Binding the loops of N-(5'-phosphoribosyl)anthranilate isomerase

The surface our binder covers is made mostly of loops, where charged side chains lie among small polar groups and hydrophobic ones. It belongs to N-(5'-phosphoribosyl)anthranilate isomerase from Cytophagales, an enzyme of tryptophan biosynthesis.

The target sequence, possibly one domain of the protein: MKQLKLKVCGMRAPDNLQALDQIGPDFIGFIFYPKSTRYVSDFPDVTLEAQKVGVFVNETLEKVQEMAESCQLDLLQLHGSESVDYVRSLKEAGFRLIKVFSVTDSIPEAQMESYEPFVDFFLFDTKTPKYGGSGQKFNWEILKTYHLNKPFFLSGGIDLDDIAAIKALELPQLYAVDINSRFEQRPALKDIEKVKAFKELL

The starting design, a 74-residue helical minibinder: WPEDAGLNPGERREARRERAAERRWLRRLREELIRDFQQALRDFQRDGSEENRAALKFAAMYLTEQFEAQEMMR

The predicted pose of the binder on its target:
Amino acid sequence: MKQLKLKVCGMRAPDNLQALDQIGPDFIGFIFYPKSTRYVSDFPDVTLEAQKVGVFVNETLEKVQEMAESCQLDLLQLHGSESVDYVRSLKEAGFRLIKVFSVTDSIPEAQMESYEPFVDFFLFDTKTPKYGGSGQKFNWEILKTYHLNKPFFLSGGIDLDDIAAIKALELPQLYAVDINSRFEQRPALKDIEKVKAFKELL
Amino acid sequence: WPEDAGLNPGERREARRERAAERRWLRRLREELIRDFQQALRDFQRDGSEENRAALKFAAMYLTEQFEAQEMMR
């Protein structure tokens, strides 16, 4: 069984960030979209062992590249409707990329195929407005229909009690689990002990 | 306020100011997101293009995120 990587997204406060990094997540996410409740307006001046992931939503190529350089981001997570040409431009500029696709009841593989040559990872976001309307949790079995070889991060309302079901999928392309809101005391303030408990179960 | 335990009076005053500022920022953001959603809805009603449909879905998503953040802070 390969060891799943851990990404913790939506970080902001420097002390919270330093405490998190001591737990040893593989990736820490920073949201650079001003309309997010977890928006980072002042990038913290801290040294981290974890890889830094910048999260962008339909931002200009110029701004994304500027932020990647100034914040020394290790990966760029493209969480909007960014085109294949946009993603290709960033890949050709030498960046490591995660392209996000929202998943509710099926994997959009035809669309994903055109992105695949230009990304290092996909991310499946299972938290959508439709989720609450159904009254049901995301059906992890849908992920078994993914047939591309590109590794992916799994995200979307993941909580402590989901990890056993996620591991039981035994999907070779499942690279990392991405956690955020279920592990917070407040928006962008993580419950460090809960994250530690999650990491210990991975 | 448990997070204020061990703070001197000046530190407690600063902590209260920071919490108040955060609440004001979240309120401003909510008003902006409501306006964004209303505009996206009007645009979609005028022109049902895929671009306007995607914009409406996007606006709804961030307004929902704001609502969830409010629940977390109660």

Every structure and binding outcome here comes from computation, and none has been measured. Each round alters the current lead, the best design so far.

We begin in the binder's first helix, where Ala15 has no stable contact with the target. What does Ala15→Arg do to the strength of the complex? It is predicted to strengthen it, and the substitution stays. Arg15 finds no lasting partner either, but binder Glu3 gains a salt bridge to target Arg186, while binder Met72 leaves target Ser181. Any benefit seems indirect.

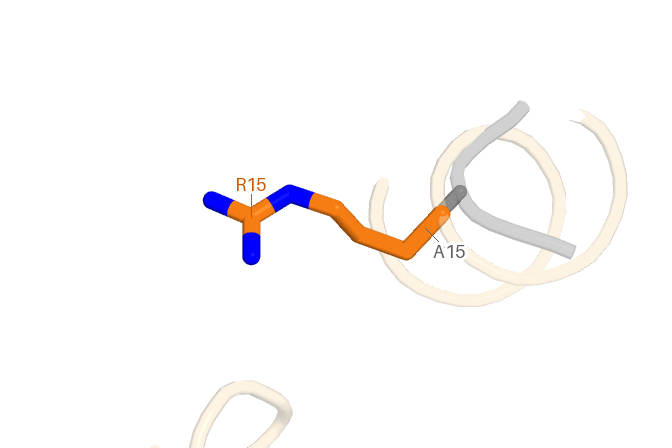
Ala15→Arg, with the old side chain gray and the new one orange; target residues are blue in close-ups, but none is near enough to appear here. In every panel, a dashed line is a polar contact in that particular model; some don't hold up in repeat predictions, and the text doesn't count them.

Further along that helix, Trp25 rests against target Thr37. Should we consider Trp25→Tyr a downgrade from the current lead? Yes, a large predicted downgrade, with no reliable placement of the binder. Perhaps, in these surroundings, the smaller ring cannot replace tryptophan's broad surface.

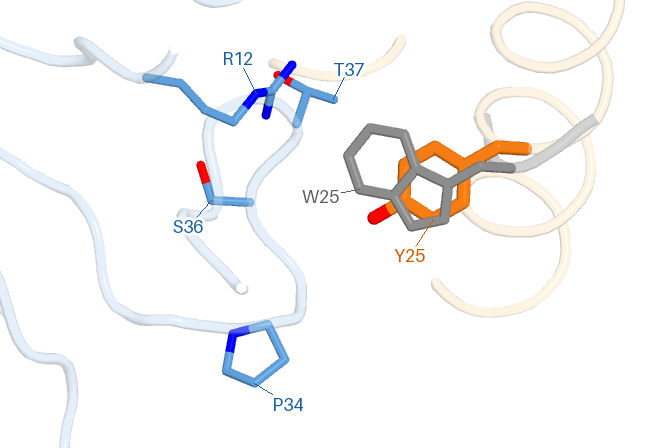
Trp25→Tyr, with target Arg12, Pro34, Ser36 and Thr37.

Leu33, also in the first helix, lies against target Lys35. Does Leu33→Glu bring stronger binding? No, predicted binding weakens sharply, and the arrangement of the complex becomes uncertain. Although glutamate could pair with lysine's charge, leucine probably does more by covering its hydrocarbon stem.

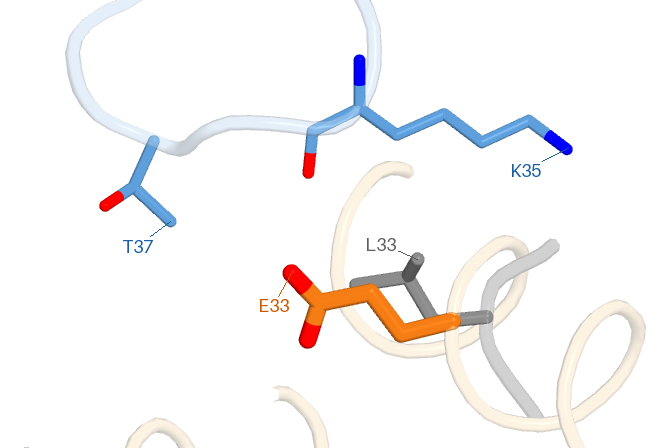
Leu33→Glu, laid onto the earlier design's pose, with target Lys35 and Thr37.

Now take Glu22→Asp, Trp25→Glu and Glu65→Leu together. In the first helix, Glu22 forms salt bridges with target Arg12 and Arg186, and Trp25 meets target Thr37. In the second, Glu65 hydrogen-bonds to target Ser36 and Thr37 and pairs with target Arg38. What does this combination do to the complex? It greatly weakens modelled binding, leaving no dependable pose. Leucine cannot make glutamate's polar bonds, but we cannot assign the loss to any one substitution.

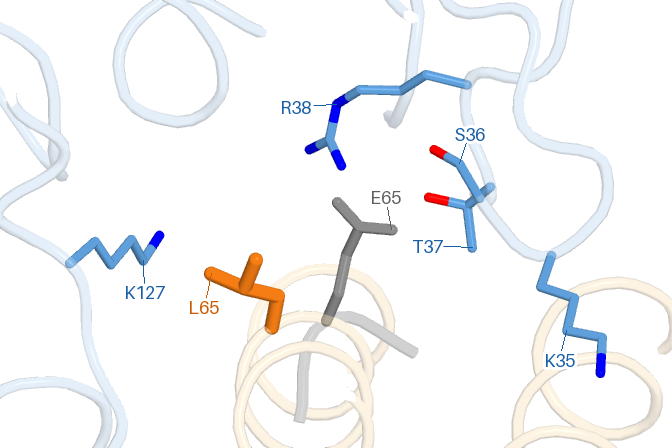
Glu65→Leu, with target Lys35, Ser36, Thr37, Arg38 and Lys127.

Is Trp25→Arg, which replaces the ring beside target Thr37 with a flexible, charged chain, a downgrade? Yes, it is predicted to be, and the binder's position is unclear. Lost aromatic packing is a plausible cause.

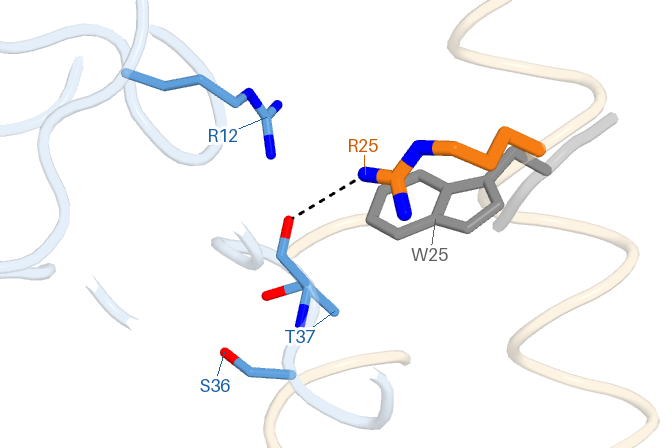
Trp25→Arg, with target Arg12, Ser36 and Thr37.

Suppose we combine Trp25→Tyr with Met61→Tyr and Gln66→Leu in the second helix. Trp25 and Gln66 both lean on target Thr37, while Met61 only grazes target Asp125 and Lys127. Does stronger binding result? Yes, much stronger by prediction, and this becomes the current lead. Tyr61 hydrogen-bonds to target Asp125 and lies along target Lys127. Leu66 keeps the contact with target Thr37, and Tyr25 just brushes that loop. Binder Glu18 gains a salt bridge to target Arg186, against which binder Glu3 now also packs.

Since Trp25→Tyr alone is harmful, the gain presumably depends on one or both companions. Tyrosine offers a hydroxyl that methionine lacks, and leucine suits threonine's methyl group, but their contributions are not separated.

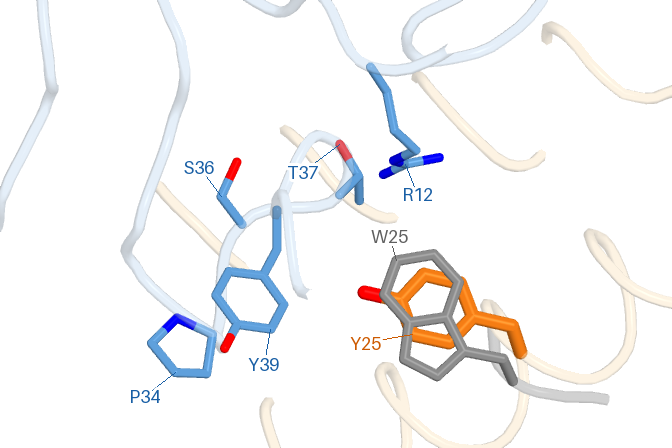
Trp25→Tyr within the combined variant, with target Arg12, Pro34, Ser36, Thr37 and Tyr39.

Ala69, in the second helix, nestles against target Thr37 and Pro187. What does Ala69→Gly do to the strength of the complex? Predicted strength falls steeply, and no trustworthy pose emerges. Removing the methyl group probably leaves a gap, and glycine may also loosen the helix.

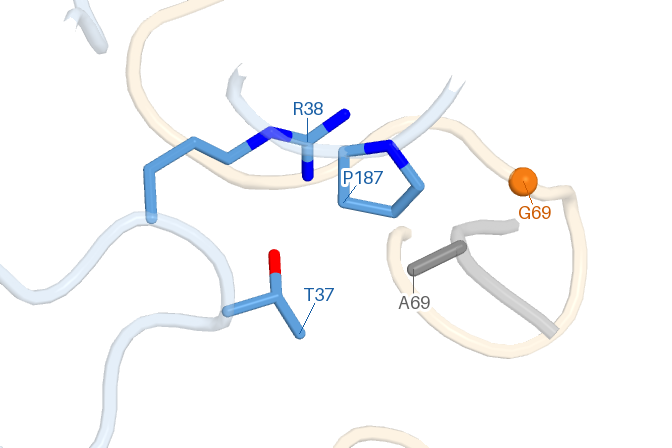
Ala69→Gly, superimposed on the earlier design's pose, with target Thr37, Arg38 and Pro187.

One turn back, Glu65 hydrogen-bonds to target Ser36 and the backbone of target Thr37. Should Glu65→His count as a step down? Yes, a long one in predicted binding, with the docking left unresolved. A carboxylate can accept hydrogen bonds from several directions, an arrangement histidine likely cannot reproduce.

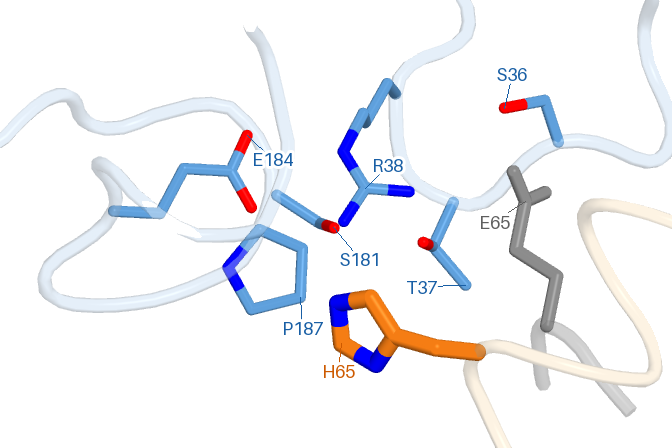
Glu65→His, with target Ser36, Thr37, Arg38, Ser181, Glu184 and Pro187.

Near the end of the second helix, Met72 fits against target Glu184, Arg186 and Pro187. Does Met72→Ala tighten binding? No, computed binding is far weaker, and the binder cannot be placed with confidence. Alanine is probably too short to reach across this loop.

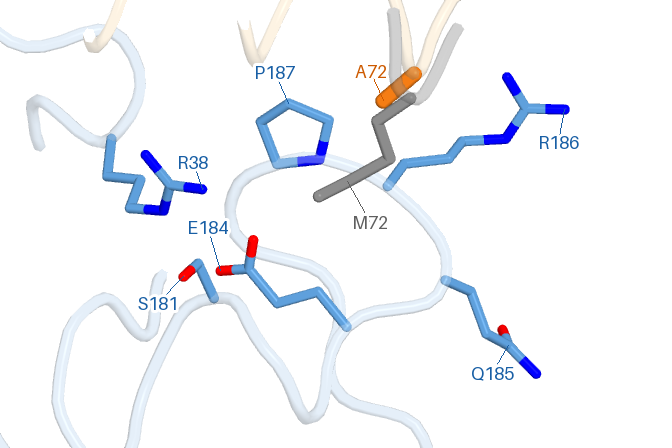
Met72→Ala, with target Arg38, Ser181 and Glu184 through Pro187.

What does Met72→Val, which offers that same loop a branched hydrophobic group, do to the complex? It too is predicted to weaken it greatly, again without a settled pose. Hydrophobicity alone seems insufficient: both valine and alanine lack methionine's length and flexibility.

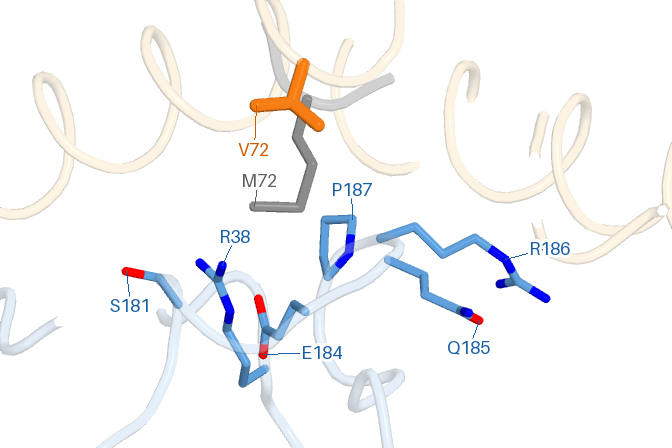
Met72→Val, laid onto the earlier design's pose, with target Arg38, Ser181 and Glu184 through Pro187.

Return to binder Ala69 and its neighbors, target Thr37 and Pro187. Is Ala69→Gln a downgrade? Yes, a severe one in the prediction, which yields no convincing arrangement. Glutamine may crowd the space that glycine underfills, suggesting a close fit around alanine.

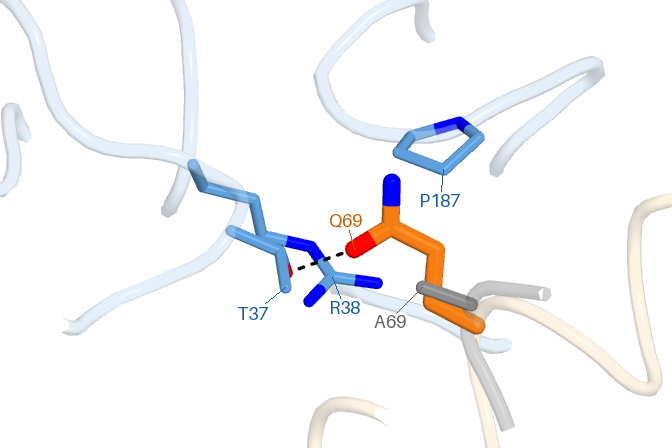
Ala69→Gln, with target Thr37, Arg38 and Pro187.

Earlier in the second helix, Phe58 contacts target Tyr33 and Val57. Does Phe58→Met bring stronger binding? Yes, predicted binding improves, and we carry it forward. Met58 keeps only the contact with target Val57, while binder Glu32 gains a salt bridge to target Lys35. A flexible chain may let the helices settle better, though the contacts do not establish this.

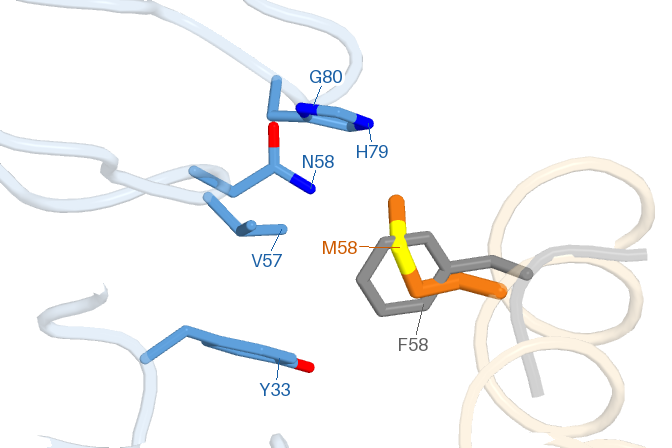
Phe58→Met, with target Tyr33, Val57, Asn58, His79 and Gly80.

This round joins Tyr25→Val, Glu32→Asp and Tyr61→Trp. Tyr25 skims the loop around target Thr37, Glu32 in the first helix pairs with target Lys35, and Tyr61 bonds to target Asp125. What happens to the strength of the complex? It is predicted to drop. Val25 and Asp32 make no lasting contacts, and Trp61 only brushes target Lys127. Binder Glu65 trades its hydrogen bonds for a salt bridge with target Arg38. Shorter reach and the missing hydroxyl at binder position 61 could each contribute.

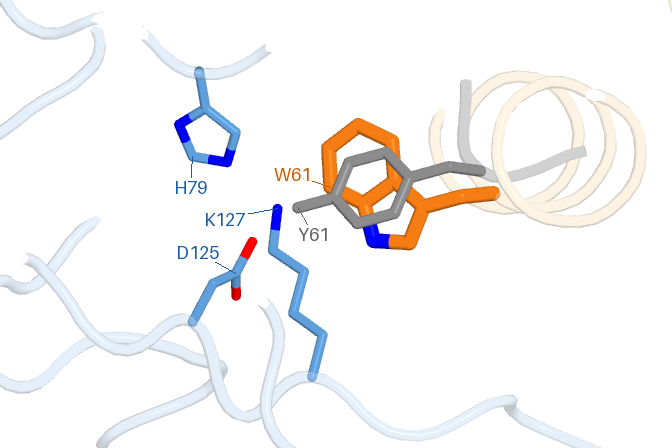
Tyr61→Trp, with target His79, Asp125 and Lys127.

Consider Glu22→Tyr, Met58→Leu and Tyr62→Ile. Glu22 pairs with target Arg12, Met58 touches target Val57, and Tyr62, in the second helix, covers target Tyr33, Lys35 and Ser36. Is this a downgrade from the current lead? Yes, a large predicted one. Tyr22 bonds to the backbone of target Thr37 and meets target Pro187, Leu58 retains target Val57, and Ile62 loses target Ser36.

Elsewhere, binder Glu18 parts from target Arg186, binder Leu29 from target Thr37, and binder Glu65 from target Ser36. New contacts, including salt bridges from Glu65 to target Arg38 and Lys127, apparently do not compensate. No single substitution can be blamed.

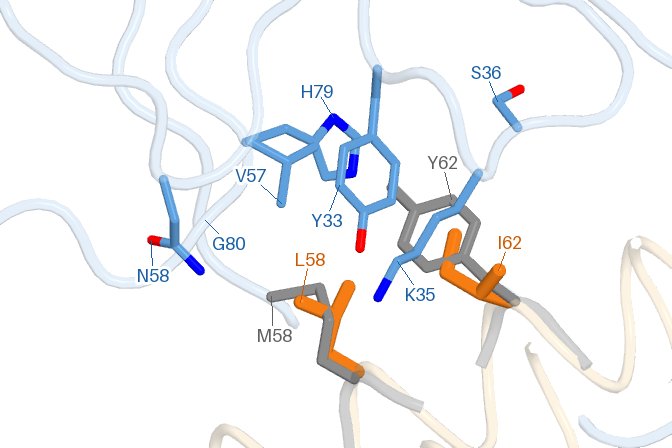
Met58→Leu and Tyr62→Ile, with target residues including Tyr33, Lys35, Ser36 and Val57.

Does Tyr62→Phe, which removes the hydroxyl from the ring covering target Tyr33, Lys35 and Ser36, bring stronger binding? No, predicted binding roughly matches the current lead, which keeps its tyrosine. Phe62 still meets target Tyr33 and Ser36, so the hydroxyl appears dispensable.

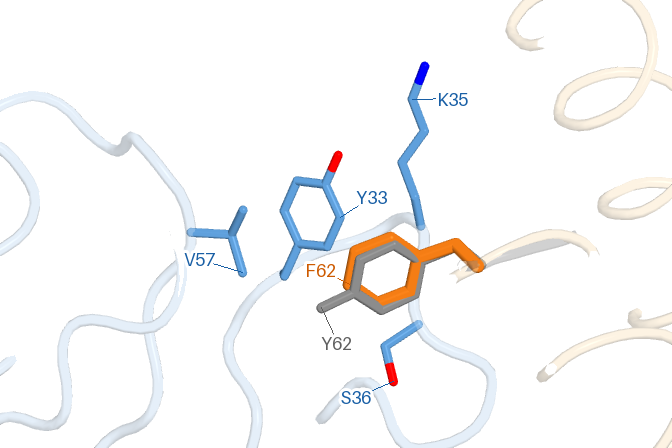
Tyr62→Phe, with target Tyr33, Lys35, Ser36 and Val57.

The best design is therefore the one from round twelve, carrying Ala15→Arg, Trp25→Tyr, Phe58→Met, Met61→Tyr and Gln66→Leu. It is predicted to bind far better than the start, with a confidently modelled interface.

Its sequence: WPEDAGLNPGERRERRRERAAERRYLRRLREELIRDFQQALRDFQRDGSEENRAALKMAAYYLTELFEAQEMMR

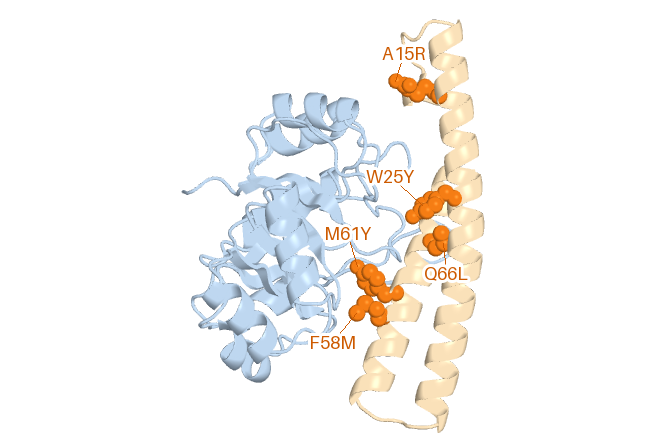
The final complex, with the target pale blue, the binder pale orange and side chains that differ from the start as orange spheres.

So what does this target want? The predictions favor nonpolar packing around target Thr37, supplied by binder Leu26, Leu29, Leu66 and Ala69, with a carboxylate at binder position 65 hydrogen-bonding to the same loop. They favor leucine at binder position 33 against target Lys35, alanine's small size at 69, and a long, flexible methionine at 72 beside target Pro187. Methionine is preferred to phenylalanine at binder position 58, and either tyrosine or phenylalanine serves at 62.

Around this center, the favored design sets acidic side chains against target Arg12, Lys35, Lys127 and Arg186, and offers a tyrosine hydroxyl to target Asp125, though that bond's value is never isolated. The predictions argue against putting glutamate at binder position 33, replacing Glu65, resizing Ala69 or shortening Met72. Binder position 25 must be judged in context, since a tyrosine that is costly alone belongs to the most favored combination.